The surface this nanobody covered on its target, a bacterial metal-binding protein, was made up of a short stretch of helix and the loops beside it. It mixed glycines and cysteines with greasy methionines and leucines, along with some polar and acidic side chains.

Target sequence: MNLTKDSRPLRRSLAASLLLALAACSNAAQAATYTMFRDAGCGCCLSWAGHVEHGLEAEVASVDTDDMAALKTAKGVPQDLWSCHTMEVDGYIIEGHVPADAVAKLLRERPEGVAGLAVPGMPLGSPGMEVGEQVQPYDVIAFGPGGRSVFASYP

Starting nanobody (VHH) sequence: QVQLVESGGGLVQAGGSLRLSCAASGFISNIIAQGWYRQAPGKQRELVAAIYHLGNTYYADFVKGRFTISRGNAKNTVYLQMNSLSVEDTAVYYCATVVYDETDRDDYDYWGQGTQVTVSS

Backbone model:
Amino acid sequence: MNLTKDSRPLRRSLAASLLLALAACSNAAQAATYTMFRDAGCGCCLSWAGHVEHGLEAEVASVDTDDMAALKTAKGVPQDLWSCHTMEVDGYIIEGHVPADAVAKLLRERPEGVAGLAVPGMPLGSPGMEVGEQVQPYDVIAFGPGGRSVFASYP
Amino acid sequence: QVQLVESGGGLVQAGGSLRLSCAASGFISNIIAQGWYRQAPGKQRELVAAIYHLGNTYYADFVKGRFTISRGNAKNTVYLQMNSLSVEDTAVYYCATVVYDETDRDDYDYWGQGTQVTVSS
């Protein structure tokens, strides 16, 4: 390589690489935004959203919804799996207090026949349900056309 | 500032009943849980019962079906019905409400001042 010709293109290439690196850092700072539907005044729903924002490095937009039952039915959440909130994540449905690492595993693995994950009810110690020191064991349930299965168990 | 005020404590004979009430002085938004704790002298405060946003409940093992937590329609008042009381239930009972504080983006606890329950043999 001719070193005299490489000095100017290399400086432009280094500047472009630095600018691309800064743009990549800027794009990495623009977190994904997911929509969570809740009853107005559900504090555990907002607390759970904070766990998801931290664990997925994402933003959650909360939408107060007058008829959660109709929304859950329209989104195909089985009634016996219902909880206080419903979130859309990359075409999946997340029902209730699902831990962020379970959502991350879902998005990484994208298992066939799964439409979503659910934690039925509001188990103590689940994300957003940290009330004192009490912890109830709970399962994360995968649901969809392929049926149901235990996706993860907590603690 | 919202304040929680307990009432309904007092002296009761073993086997008797009491109904505790907890009233909030104003509106509380974004409730996670509403509950009752108790503290006997020389012991740590312990959770007795809780009720959550959708009306699900928790009871400590020592309750064994003797207590019932409930709340009013507006979630402004929380009750603890205590039946079949024993001397071991003697404590100061505190109501608490856990909320999500949107400003601080964190959970926050409101506590009452406590009401004494004394069970005599």

Residues are numbered sequentially along each chain, with no antibody numbering scheme. All structures and outcomes here came from a model's predictions, and none was measured in the lab. Each design was made by mutating the best design so far and was then compared with it.

The first design carried Y100D, in CDR3, and scored below the start. The tyrosine had rested against G43, L46 and S47 on the target helix. Aspartate reached the same residues, but the binder's A33 lost contact with target V131, and its D107 lost a hydrogen bond to target S47. A negative charge may have been a poor match for this mostly nonpolar spot, and the mutation was dropped.

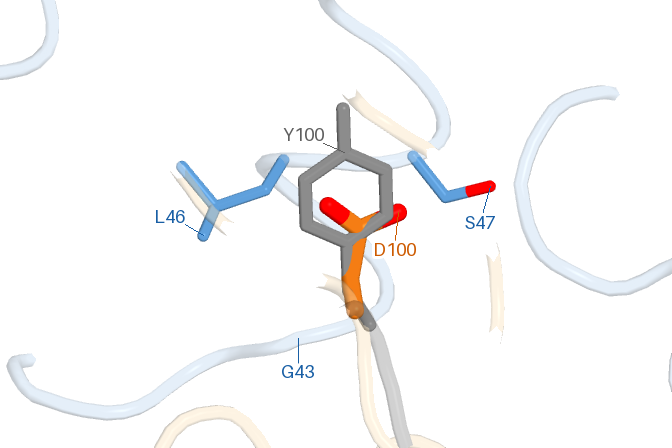
Y100D beside target G43, L46 and S47, with the old side chain in gray, the new one in orange and the target's residues in blue. Dashes in these pictures mark polar contacts in a single prediction; a bond that most other predictions lack is treated as absent in the text.

I32F, in CDR1, was predicted to impair binding severely. Isoleucine had sat against target G43 and C44, and with phenylalanine the model could no longer place the binder reliably. Glycine lets a partner come very close to the backbone, so there was probably too little room for a rigid ring. The isoleucine stayed.

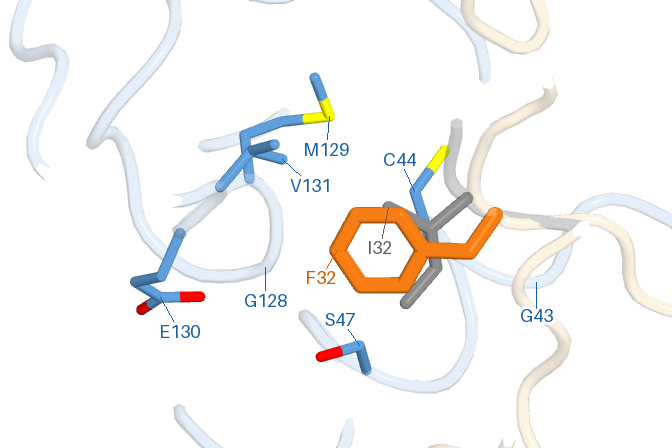
I32F among target G43, C44, S47 and the loop from G128 to V131.

Y100G scored about level with the start, which remained the best design so far. Glycine only grazed target G43 and L46, but the binder's E102 gained a salt bridge to target R38, and its R105 settled against target A49 and G50. Those contacts may have made up for the missing ring. The result suggested that aspartate's trouble at this position lay more in its charge than in its smaller size.

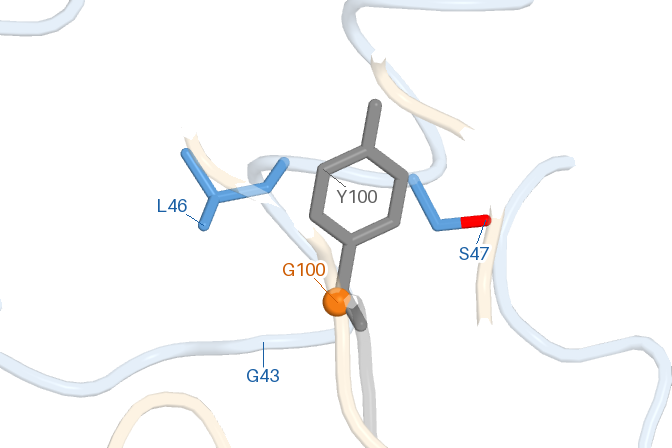
Y100G next to target G43, L46 and S47.

I32M/H53I, spanning CDR1 and CDR2, left predicted binding about the same. Methionine kept the contacts with target G43 and C44 and also reached V131, while the new isoleucine stayed on target C42 and added M122. The binder's V98 met target V131 too, but its D107 lost the hydrogen bond to target S47. A flexible chain apparently fitted at position 32 where a ring had not. The extra packing brought no net gain, and neither mutation was kept.

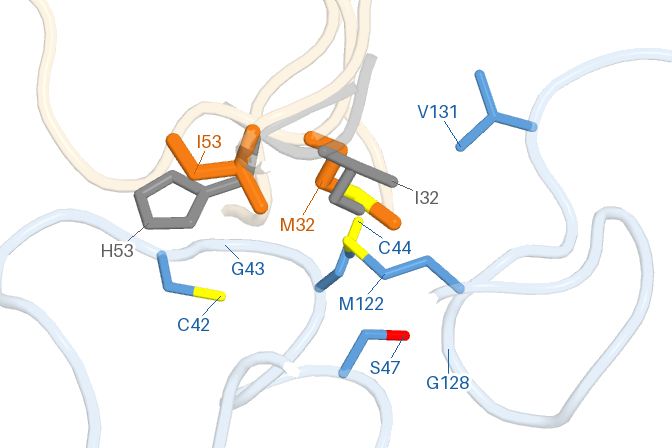
I32M/H53I with target C42, G43, C44, M122 and V131 among the residues drawn.

N30H, in CDR1, was predicted to improve binding. Asparagine had made a hydrogen bond to target R38, whereas histidine leaned on target L46, and the binder's N56 picked up a contact with target M122. Covering a leucine may have been worth more than a hydrogen bond that had to compete with water. This became the best design so far.

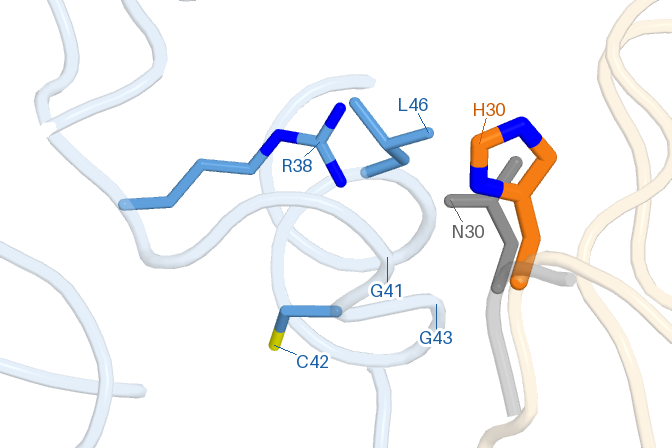
N30H near target R38, G41, C42, G43 and L46.

Adding I32T/E102V made the nanobody far less likely to bind, by the model. Threonine still touched target C44 and formed a hydrogen bond to its backbone, but gave up the packing against G43. In CDR3, valine only brushed target L46, where glutamate had lain against it. The binder's I31 gained a backbone hydrogen bond with target G41, while its Y37 lost one to the backbone of target G132 and its N56 left target M122. A smaller, more polar residue at 32 was a plausible cause, though the two mutations were not separated. Both were discarded.

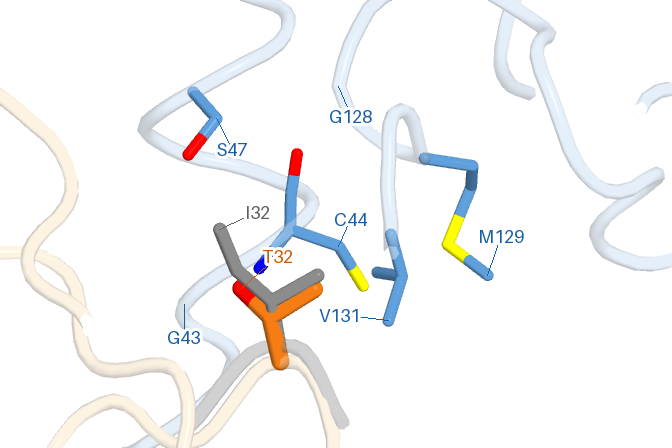
I32T surrounded by target G43, C44, S47, G128, M129 and V131.

H30N/Y52I scored above the N30H design and replaced it. The restored asparagine made only glancing contact with target R38, G41, G43 and L46. In CDR2, isoleucine kept the tyrosine's contacts with target M122 and M129 but fell short of L124. The binder's Y58 gained a contact with target Q134, and its N56 lost the one with target M122. An aliphatic side chain is a reasonable partner for methionines, but these contacts did not clearly explain the gain. The best design so far now differed from the start by Y52I alone.

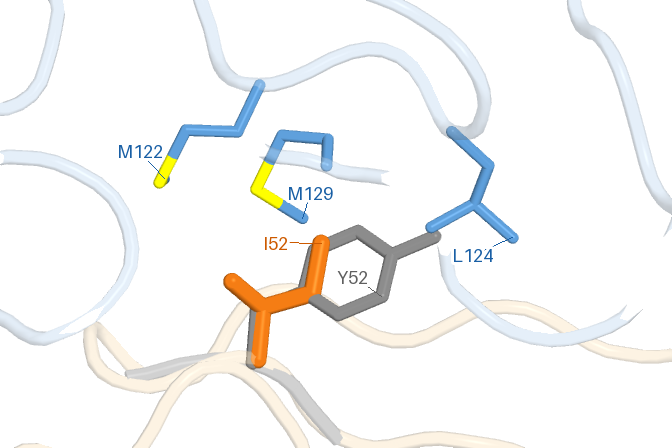
Y52I against target M122, L124 and M129, with the old binder laid onto the new pose.

I32Y/V99W scored far below that design and was set aside. Tyrosine kept the isoleucine's contacts with target G43 and C44 and traded M129 for S47 and G128. Position 99, in CDR3, had no lasting contact with the target as either valine or tryptophan. The result echoed I32F and suggested that a ring suited position 32 poorly, although the bulky tryptophan could also have disturbed its own loop.

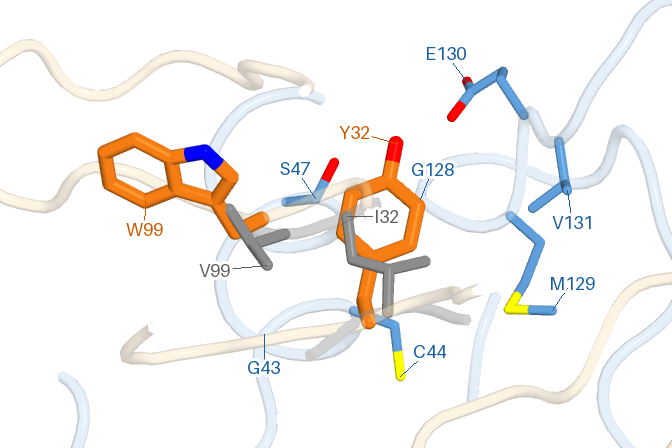
I32Y/V99W with target G43, C44, S47 and G128 to V131.

H53I/V99E was predicted to impair binding. Histidine had packed against target G41 and C42, while isoleucine merely skimmed G41 and C44, and the binder's I32 lost touch with target M129. Glutamate at 99 found no steady partner on the target. H53I had been tolerated alongside I32M, so the cost could have come from the new charge, from looser packing in this background, or from both. Neither mutation was carried forward.

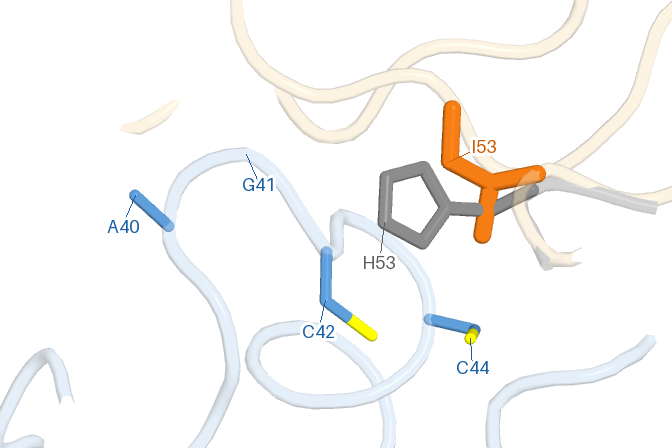
H53I beside target A40, G41, C42 and C44.

V99Q/R105Q, both in CDR3, made little difference to predicted binding. Position 99 again had no stable target contact. Nor did R105 in the best design so far, and its replacement came only just within reach of target E53. The binder's I32 lost target M129 here too, which suggested that this contact mattered little. The design carrying only Y52I stayed in front.

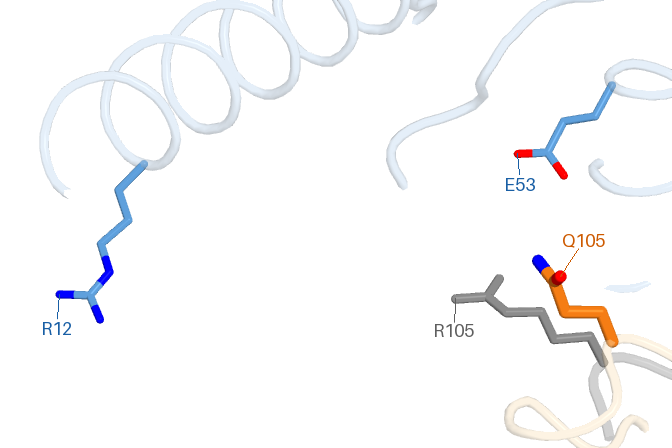
R105Q with target R12 and E53.

With I31Q/D107Q, the model judged the nanobody less likely to bind. Position 31 kept its hydrogen bond to target G43, a backbone-to-backbone link that needs no particular side chain. Glutamine at 107 kept the hydrogen bond to target S47, packed against that serine, and replaced the aspartate's like-charge approach to target E130 with a hydrogen bond to its backbone. Those changes looked favorable, so the contacts did not account for the drop. Isoleucine may have helped to shape CDR1, but neither mutation was tried alone, and the pair was rejected.

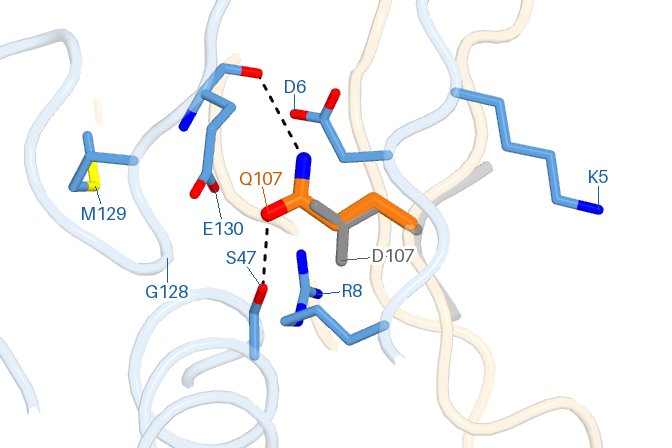
D107Q with target S47, G128, M129 and E130, along with K5, D6 and R8.

D106E/Y108L scored about the same as the best design so far and was not adopted. Neither CDR3 position held a steady contact with the target before or after, which fitted the flat result.

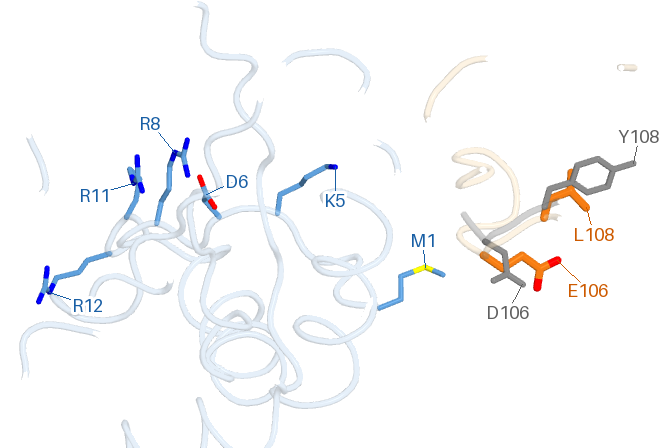
D106E/Y108L with target M1, K5, D6, R8, R11 and R12.

N30V/I32G brought a large fall in predicted binding. Asparagine had touched the target only lightly, while isoleucine had packed against target G43, C44 and M129. With both replaced, the model found no dependable arrangement for the complex. Removing the side chain at 32 probably left a gap and loosened CDR1, though the valine may have contributed. The pair was dropped.

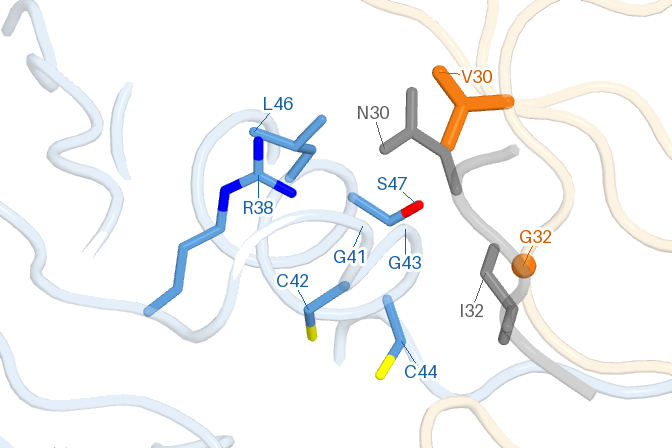
N30V/I32G facing target R38, G41 to C44, L46 and S47.

I52Y/G55D, both in CDR2, was predicted to improve binding and became the best design so far. The returning tyrosine covered target L124 again, as well as M122 and M129. Aspartate at 55, like the glycine before it, made no steady target contact, but its neighbors changed partners. The binder's H53 gained packing and a hydrogen bond with target D39, and its L54 came away from target C84 and M122. In CDR1, I32 exchanged target M129 for S47. Replacing a flexible glycine may have nudged CDR2 into a shape that presented H53 better.

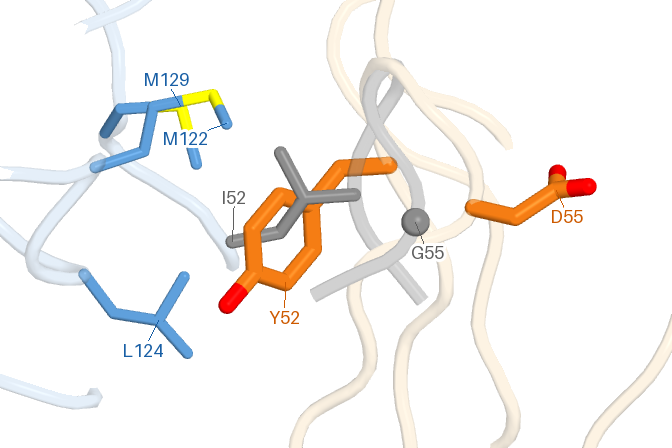
I52Y/G55D with target M122, L124 and M129.

L54I/R105L left that design's predicted binding essentially unchanged. Leucine had only grazed target D39, and isoleucine made no lasting contact. R105 had formed a salt bridge with target E53 in this background, and leucine gave it up at no evident cost, perhaps because exposed salt bridges often contribute little. Neither mutation was kept.

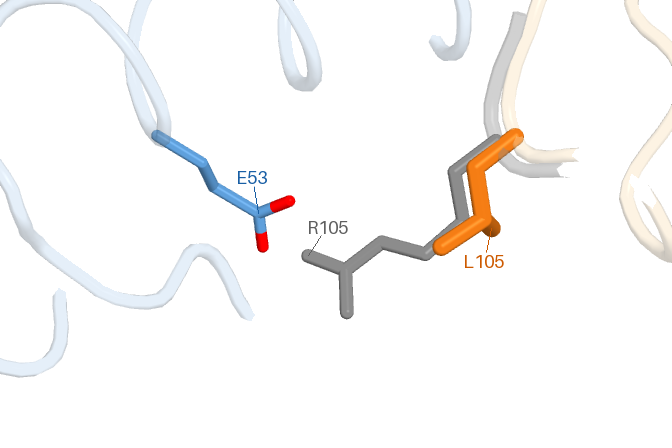
R105L beside target E53.

The best design overall was the one produced by I52Y/G55D, and it scored far above the start. Since positions 30 and 52 had both reverted, it differed from the start only by G55D. That comparison credited the predicted gain to a residue with no steady target contact, presumably acting through the shape of its loop.

Final nanobody sequence: QVQLVESGGGLVQAGGSLRLSCAASGFISNIIAQGWYRQAPGKQRELVAAIYHLDNTYYADFVKGRFTISRGNAKNTVYLQMNSLSVEDTAVYYCATVVYDETDRDDYDYWGQGTQVTVSS

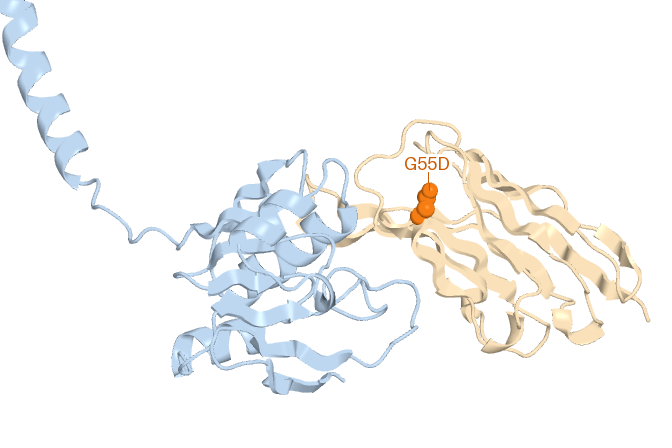
The whole final complex, with the target in pale blue, the binder in pale orange and the side chain changed by G55D as orange spheres.

Taken together, the predictions favored a binder that laid CDR1 closely against target G43 and C44, with a backbone hydrogen bond from position 31 and a medium-sized, nonpolar side chain at 32. Isoleucine suited position 32, and methionine was tolerated alongside H53I, but every design with an aromatic ring, threonine or glycine there scored far lower. In CDR2, they favored tyrosine or isoleucine at 52 against target M122 and M129, and aspartate over glycine at 55. The best design also kept histidine at 53 against target D39 and C42, while its tyrosines at 37 and 58 made hydrogen bonds to target G132 and Q134, respectively.

CDR3 lay along the target helix and appeared more forgiving. Tyrosine or glycine served at 100, and designs altering 105, 106 and 108 hardly moved in predicted binding. Beyond position 32, the model argued against aspartate at 100 and against the pairs H53I/V99E and I31Q/D107Q.